# Redesigning a Helical Minibinder, One Trial at a Time: An Activator of Hsp90 ATPase Homologue 1/2-like Domain

## The surface and the starting design

The surface covered by this binder is largely greasy, with charged and polar groups around its edge. It belongs to the Activator of Hsp90 ATPase homologue 1/2-like C-terminal domain-containing protein, and the binder is an 85-residue helical minibinder.

Target sequence: MNQKTKIKRNLEDKSITVSREFKAPLELVWRAYTEEEFLNQWWGPSPWRVETKSMDFREGGYWHYAMVGPENQRHWARMNYIKINKHKKFDMEDLFCDETGNIDGKLPTSKGEAIFTKTESGTNVDFKLKYPTQEALNQIIEMGFEQGISQCSDQLEVLLSKLVK

Starting binder sequence: SLSLREKLALSNLPGAGVFAIFMVLQAVEDEIRRAVDAASGEGDGSLTPEEARERVEEIIELAREYLPDTIIRSFEEVFERLRAR

The center of the target surface combines strand residues (M67, A77, L95, F96), loop residues (W43, P45, W48, L107, P108) and helix residues (I140, M143, F145, I149). Polar groups such as E71, Q73, H75 and D94 lie among or beside them.

The binder's helix 2 crossed this surface. Its V18, F19, I21, F22 and L25 filled the greasy center, while its E29 hydrogen-bonded to the target's Q73 and H75 and its R33 formed a salt bridge with the target's E71. Helix 1 and the loop after it lay near the target's Q139 and M143, and helix 4 ran along E71 and Q73.

All structures and outcomes here are computed, not measured, so experiments might disagree. Each trial altered the best design so far, called the reference. Before reading each outcome, try to predict it from the mutation.

## Trial 1: N12L

The mutation N12L, in helix 1, was predicted to leave the binder a weaker binder, so the starting design remained the reference. Both N12 and L12 only grazed the target's K106, L107 and P108. Elsewhere, the binder's G15 gained a backbone hydrogen bond with the target's T109, but I21 lost its contact with P108 and R81 lost a hydrogen bond to the backbone of N72. The extra greasy surface of leucine found no new partner, which may be why it brought no benefit.

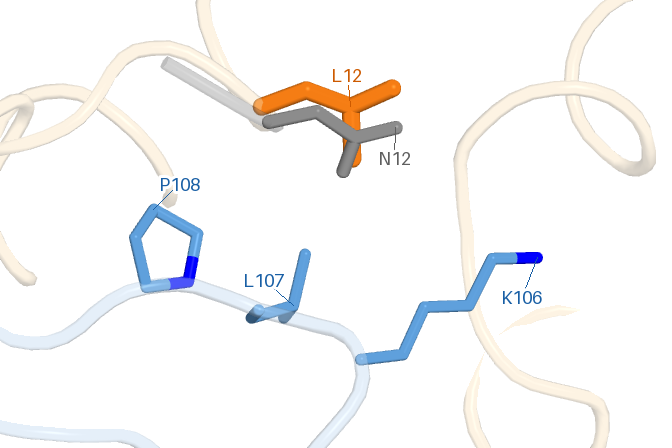
N12L beside the target's K106, L107 and P108, with the old side chain in gray, the new one in orange and the target's residues in blue. In every panel, a dashed line is a polar contact in that particular model; the description keeps to bonds found in a majority of the models.

## Trial 2: N12Y and L13K

Together, N12Y in helix 1 and L13K in the following loop appeared, in the model, to impair binding to the target. The reference was unchanged. Y12 had no lasting contact with the target. L13 had rested against the target's A136, whereas K13 made only slight contact with P108 and Q139. Binder residues K7, I21 and F22 also lost contacts. Exchanging a greasy side chain for a charged one probably cost some packing, though the two mutations cannot be separated.

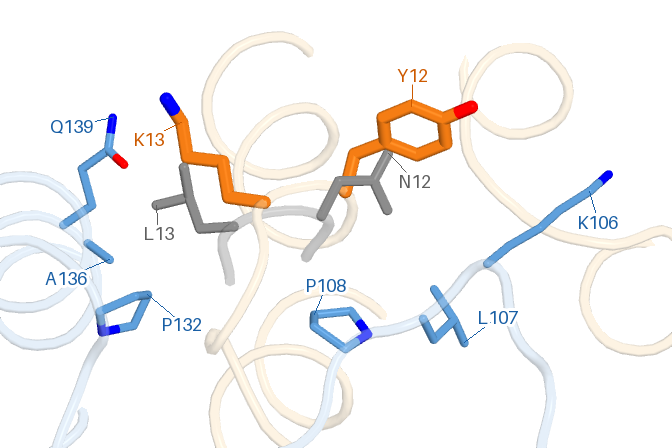
N12Y and L13K near the target's K106, L107, P108, A136 and Q139.

## Trial 3: G17N

The predicted effect of G17N on binding was positive, and the mutant became the reference. Position 17 lies in the loop just before helix 2. Glycine, with no side chain to offer, had only skimmed the target's D94 and S110. N17 settled against L129 and F145, while the binder's K7 lost its contact with M143. The likely gain was simply a side chain large enough to reach neighbors that glycine could not.

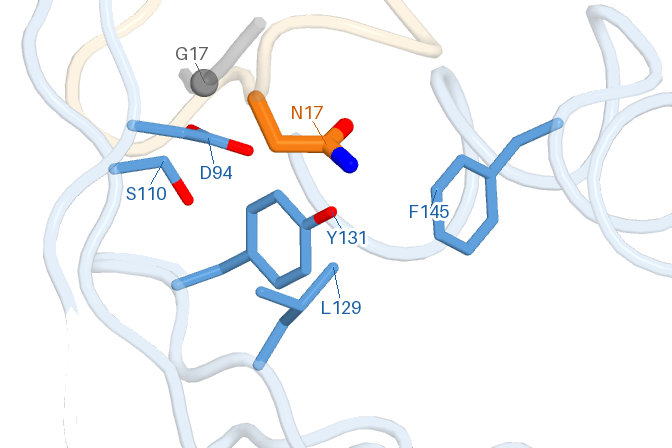
G17N near the target's L129, F145, D94 and S110.

## Trial 4: A16Y, V18Y and F19L

The combination of A16Y, V18Y and F19L was predicted to leave the binder a much weaker binder, and G17N stayed in place as the reference. In the loop, Y16 rested on the target's I140. In helix 2, Y18 gained contact with M67 and a hydrogen bond to the backbone of H75, but the contact with L95 and the backbone hydrogen bond to D94 were gone. L19 kept F145 and lost W43, I149 and C152. Two side chains had grown and an aromatic one had shrunk, which probably upset a close fit; the trial cannot say which change mattered most.

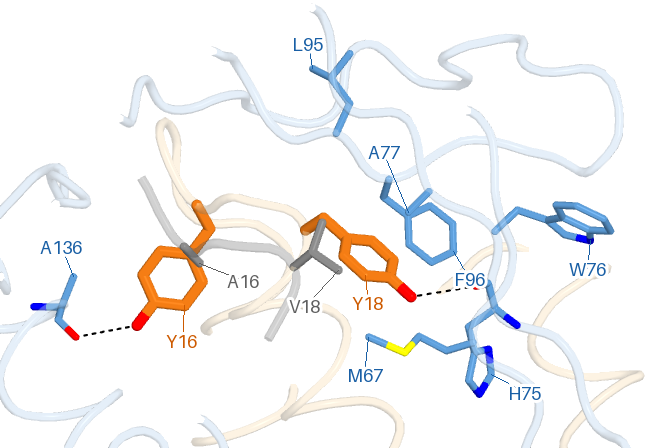
A16Y and V18Y near the target's M67, H75, F96 and A136.

## Trial 5: S11T and T70N

Paired, S11T in helix 1 and T70N in helix 4 appeared to improve binding to the target, according to the prediction. Both were carried forward in a new reference. T11 added a light touch on the target's M143 to those on L107 and P108. T70 had merely skimmed D98, whereas N70 hydrogen-bonded to the backbone of C97. The binder's Q26 also gained a hydrogen bond to W48. The new polar contacts may have helped, but neither mutation was tested alone.

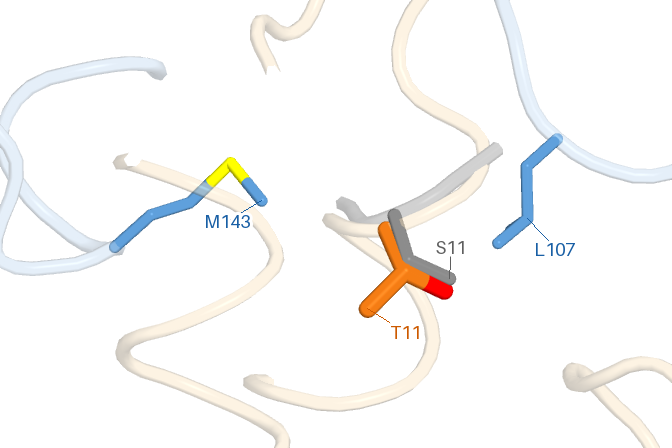
S11T near the target's L107 and M143.

## Trial 6: A20E and V78F

The predicted effect of A20E, in helix 2, and V78F, in helix 4, was negative, and the reference held. A20 had lain against the target's I140, M143 and F145. E20 hydrogen-bonded to Y131 and kept I140 and F145, but lost M143. F78 touched the same E71 and Q73 as V78 had. A charged side chain among greasy neighbors is a plausible cost that one hydrogen bond did not repay, although V78F may have contributed.

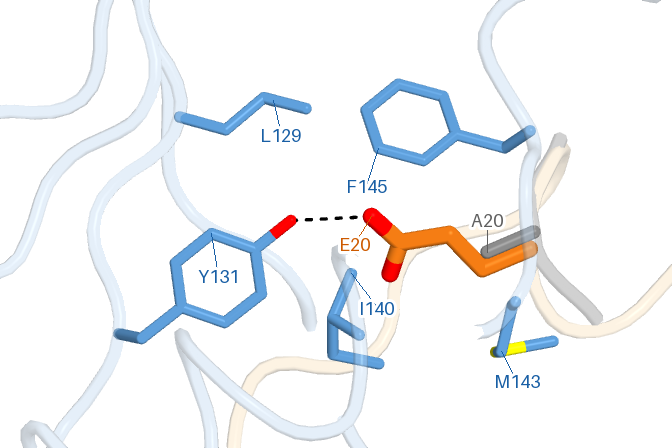
A20E near the target's Y131, I140, M143 and F145.

## Trial 7: T11S, M23L and V78I

The set T11S, M23L and V78I was predicted to leave the binder a weaker binder, and the reference did not change. S11, in helix 1, lost the light touch on the target's M143. In helix 2, L23 rested on M143 and F145 instead of G144. I78, in helix 4, kept Q73 but not E71. Binder residues L13, N17 and E29 each lost a contact as well. These scattered losses fit the outcome, but do not show which mutation caused it.

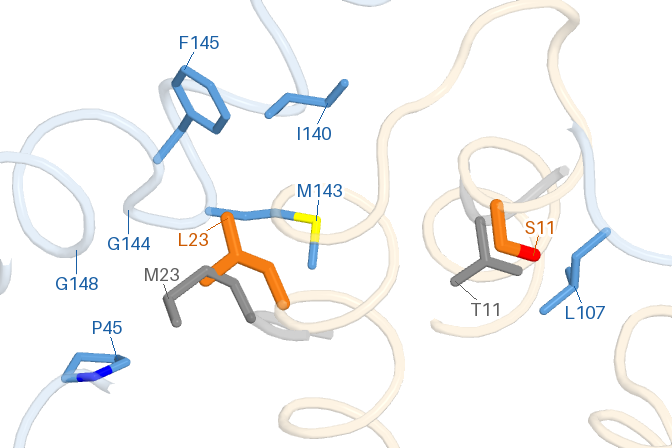
T11S and M23L near the target's L107, M143, G144 and F145.

## Trial 8: F19M, I21T and M23L

Made together in helix 2, F19M, I21T and M23L appeared, by prediction, to impair binding to the target. The reference stayed as it was. M19 kept the target's P45 and gained F145, but lost W43, I149 and C152. T21 kept F96 and lost P108, while L23 had only slight contact with G144 and F145. Threonine is smaller and more polar than isoleucine, and methionine lacks phenylalanine's ring, so poorer filling of the greasy center is a reasonable inference.

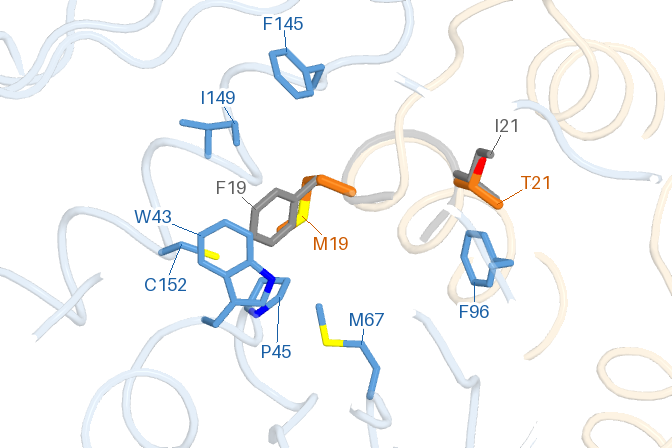
F19M and I21T near the target's W43, P45, F96, I149 and C152.

## Trial 9: A16W and M23R

The predicted effect of A16W, in the loop, and M23R, in helix 2, was strongly negative, leaving the reference in place. W16 gained firm contact with the target's P108, I140 and M143. R23 only brushed M143, G144, Q147 and G148, where M23 had rested on G144. Meanwhile, the binder's L13 and A20 lost I140, and I21 lost P108. The large tryptophan may have gained its contacts at its neighbors' expense, though the arginine could equally be to blame.

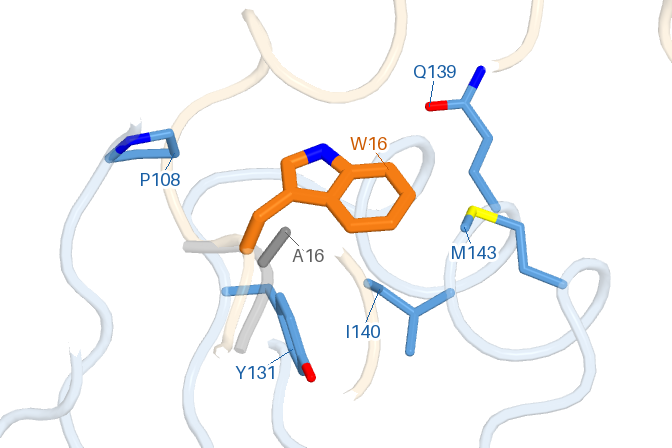
A16W near the target's P108, I140 and M143.

## Trial 10: L25I

The mutation L25I, in helix 2, was predicted to leave an about equally good binder, and the reference was kept. Both L25 and I25 lay against the target's H75 and F96. Small gains by the binder's P68 and I71 accompanied the loss of A20's contact with I140. Leucine and isoleucine are equally greasy and similar in size, which probably explains the even result.

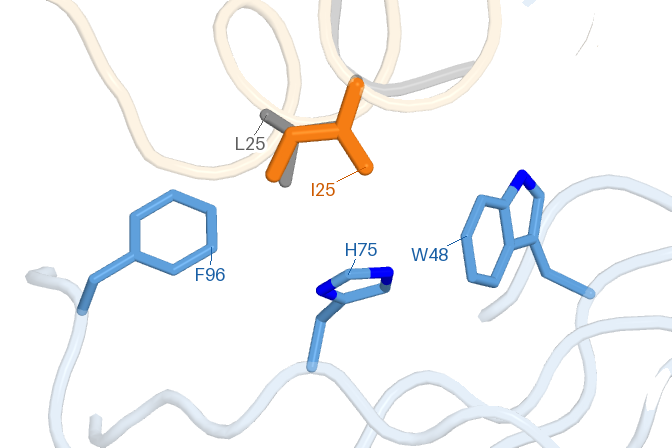
L25I near the target's H75 and F96.

## Trial 11: N12L, F19K and I21V

In combination, N12L in helix 1 with F19K and I21V in helix 2 appeared to impair binding to the target severely, in the model's estimate. The reference survived. L12 had no steady partner. K19 hydrogen-bonded to the backbone of the target's W43 and stayed against that residue, but lost P45, I149 and C152. V21 kept F96 and lost P108. Putting a charge where a greasy ring had been is the likeliest cost, though all three mutations came together.

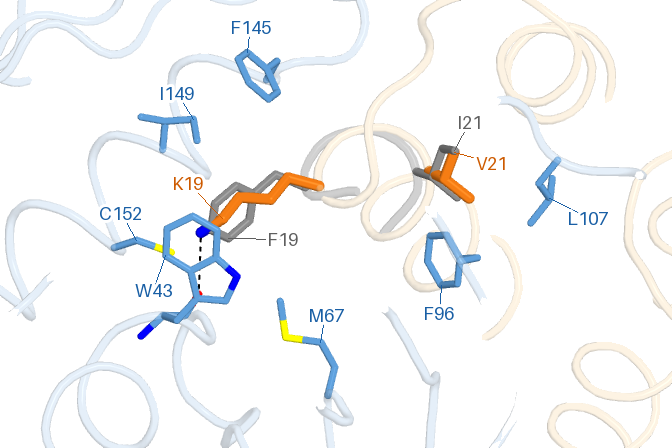
F19K and I21V near the target's W43, F96, I149 and C152.

## Trial 12: T11M and I21M

The predicted effect of T11M, in helix 1, and I21M, in helix 2, was strongly negative, so the reference stood. M11 rested on the target's L107, and M21 kept both F96 and P108. The binder's G15 even gained a backbone hydrogen bond with T109, while L13 lost I140 and L67 lost L107. These contacts do not account for so large a drop.

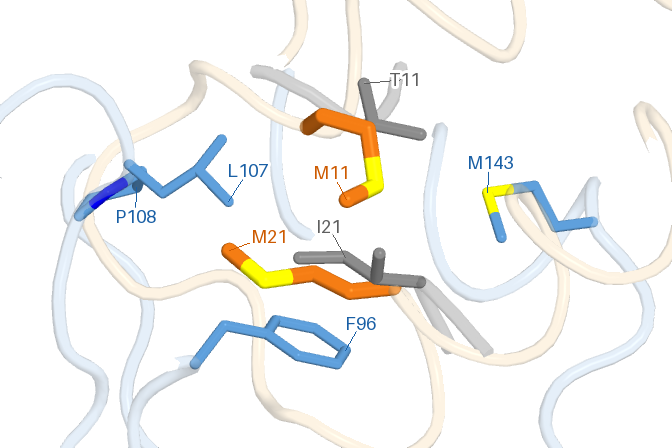
T11M and I21M near the target's F96, L107, P108 and M143.

## Trial 13: A16Y, I71Y and L82I

The trio A16Y, I71Y and L82I was predicted to leave the binder a much weaker binder, and the reference persisted. Y16, in the loop, lay against the target's I140. In helix 4, Y71 rested firmly on H75, F96 and L107, which I71 had only grazed, and I82 kept E71. Elsewhere, the binder lost L13's contact with I140, Q26's hydrogen bond to W48 and R64's backbone hydrogen bond to K106. The bulky tyrosines may have displaced these neighbors.

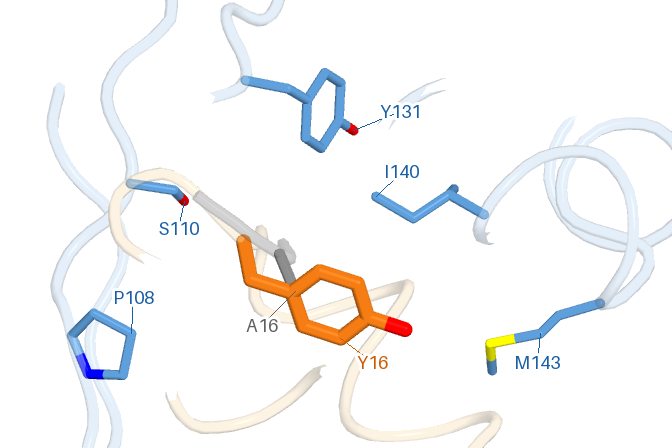
A16Y near the target's P108, I140 and M143.

## Trial 14: F22Y, L67I and R81Y

Introduced together, F22Y in helix 2, L67I in a loop and R81Y in helix 4 appeared, in the prediction, to impair binding to the target badly. The reference was retained. F22 had rested on the target's P45, W48 and M67, L67 had held L107 and K106, and R81 had hydrogen-bonded to the backbone of E71 and N72. The model could not place the mutant reliably, so its new contacts cannot explain the result.

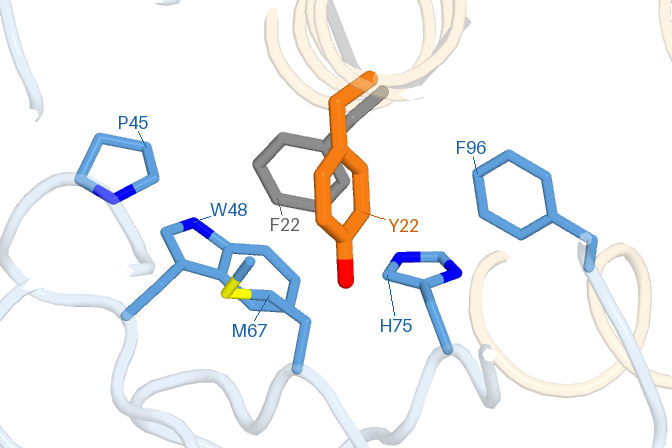
F22Y near the target's P45, W48 and M67.

## Trial 15: M23E and F75N

The predicted effect of M23E, in helix 2, and F75N, in helix 4, was strongly negative, and the reference carried on. M23 had lain against the target's G144, and F75 had lightly touched H75. Again the mutant's position was too uncertain to interpret. Both mutations replaced greasy side chains with polar or charged ones, a possible but unproven cause.

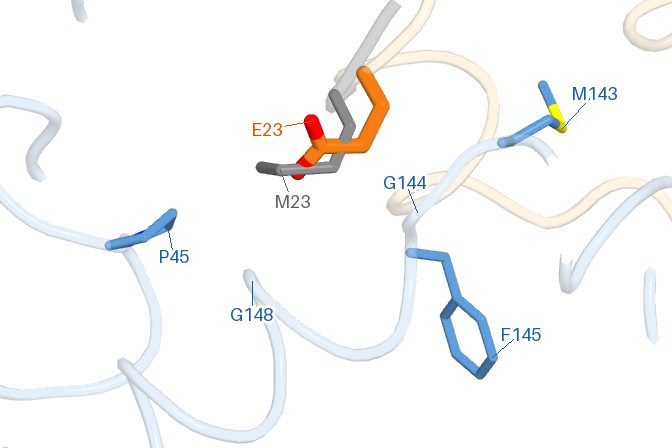
M23E near the target's M143, G144 and F145.

## Trial 16: V18K

The mutation V18K, in helix 2, was predicted to leave the binder a much weaker binder, so the reference was not replaced. K18 formed a salt bridge with the target's D94 and reached Y65, but lost L95 and V18's backbone hydrogen bond to D94. The binder's Q26 also lost its hydrogen bond to W48. With no other mutation present, the drop belongs to V18K: a long, charged side chain probably suited this largely greasy spot poorly, despite its attraction to D94.

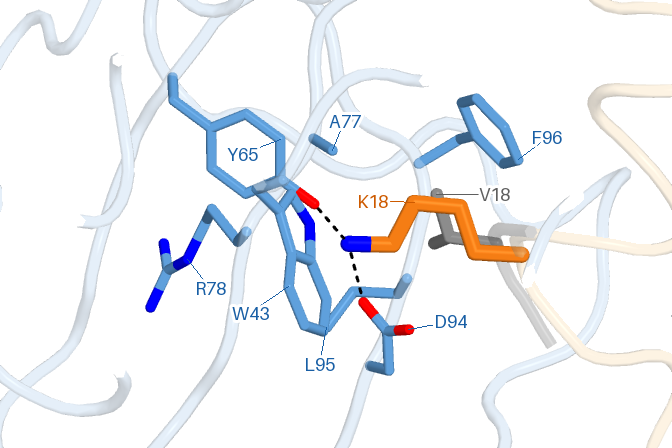
V18K near the target's Y65, A77, D94, L95 and F96.

## Trial 17: L2A

The mutation L2A, in the loop at the start of the binder, appeared to have almost no effect on binding to the target, as far as the model could tell. The reference remained. L2 had rested on the target's E142, while A2 touched nothing steadily. L2's contact was probably worth little, being a greasy side chain against a charged residue.

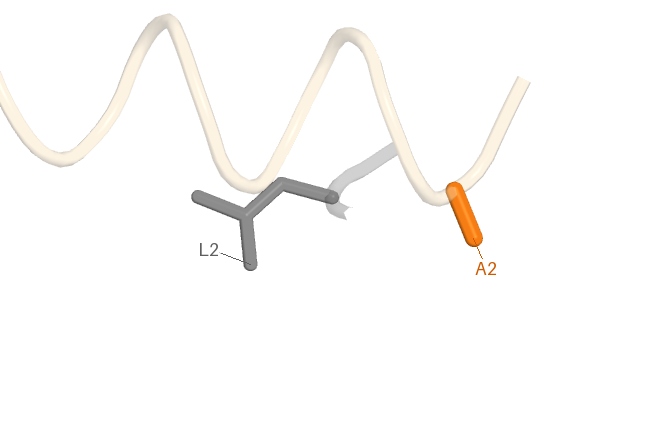
L2A, with the old binder laid onto the new pose and no target residue close enough to be drawn.

## Trial 18: N12H, F22L and S74V

The predicted effect of N12H in helix 1, F22L in helix 2 and S74V in helix 4 was positive, and the three mutations entered the reference. H12 kept the same light contacts as N12, and L22 kept the target's P45, W48 and M67. S74 had hydrogen-bonded to the backbone of the target's R74; V74 instead rested on Q73 and H75. That new packing may have helped, but the trial does not isolate it.

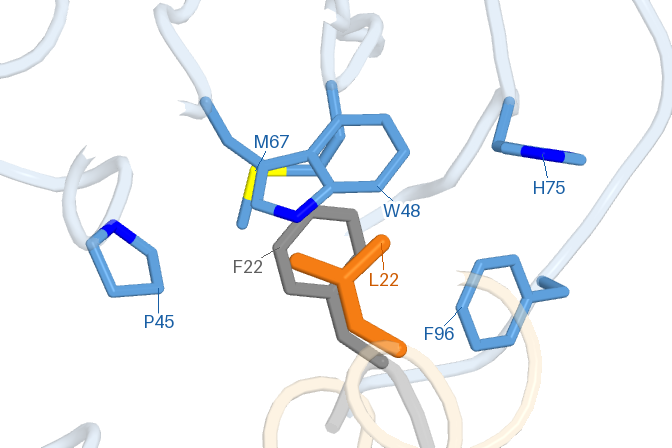
F22L near the target's P45, W48 and M67.

## The best design

The design from trial 18 was the best overall, and was predicted to bind far better than the starting design. It carried G17N, S11T, T70N, N12H, F22L and S74V.

Final binder sequence: SLSLREKLALTHLPGANVFAILMVLQAVEDEIRRAVDAASGEGDGSLTPEEARERVEEIIELAREYLPDNIIRVFEEVFERLRAR

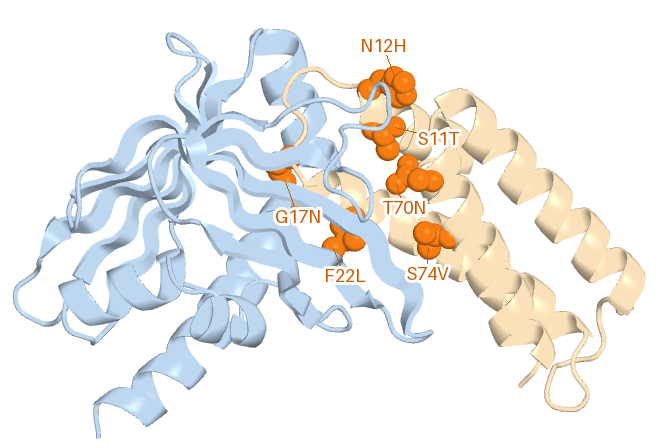
The whole final complex, with the target in pale blue, the binder in pale orange and the side chains that differ from the start as orange spheres.

## What this target wants from a binder

The predictions favor a greasy helix 2 across the target's center. Position 18 gives the clearest lesson: keep a compact, greasy valine beside D94, L95 and F96, since lysine alone was costly and tyrosine failed in company. At position 19, phenylalanine suits W43, P45, I149 and C152; leucine, methionine and lysine all accompanied losses, though never alone. Isoleucine at 21 and methionine at 23 are also best kept, with the same doubt. Position 22 accepts leucine against P45, W48 and M67, and position 25 takes leucine or isoleucine.

Around this center, the predictions favor asparagine at 17, the one improvement tied to a single mutation. Asparagine at 70, which can reach the backbone of C97, and valine at 74, beside Q73 and H75, came with gains in mixed trials. E29 and R33 were never varied, but their polar partners Q73, H75 and E71 are good reason to keep them.

What to avoid is charge in the greasy center and, more tentatively, bulk at position 16, where tyrosine and tryptophan appeared only in poor combinations. New contacts alone are no guarantee: several mutations gained them while the design as a whole was predicted to bind less well.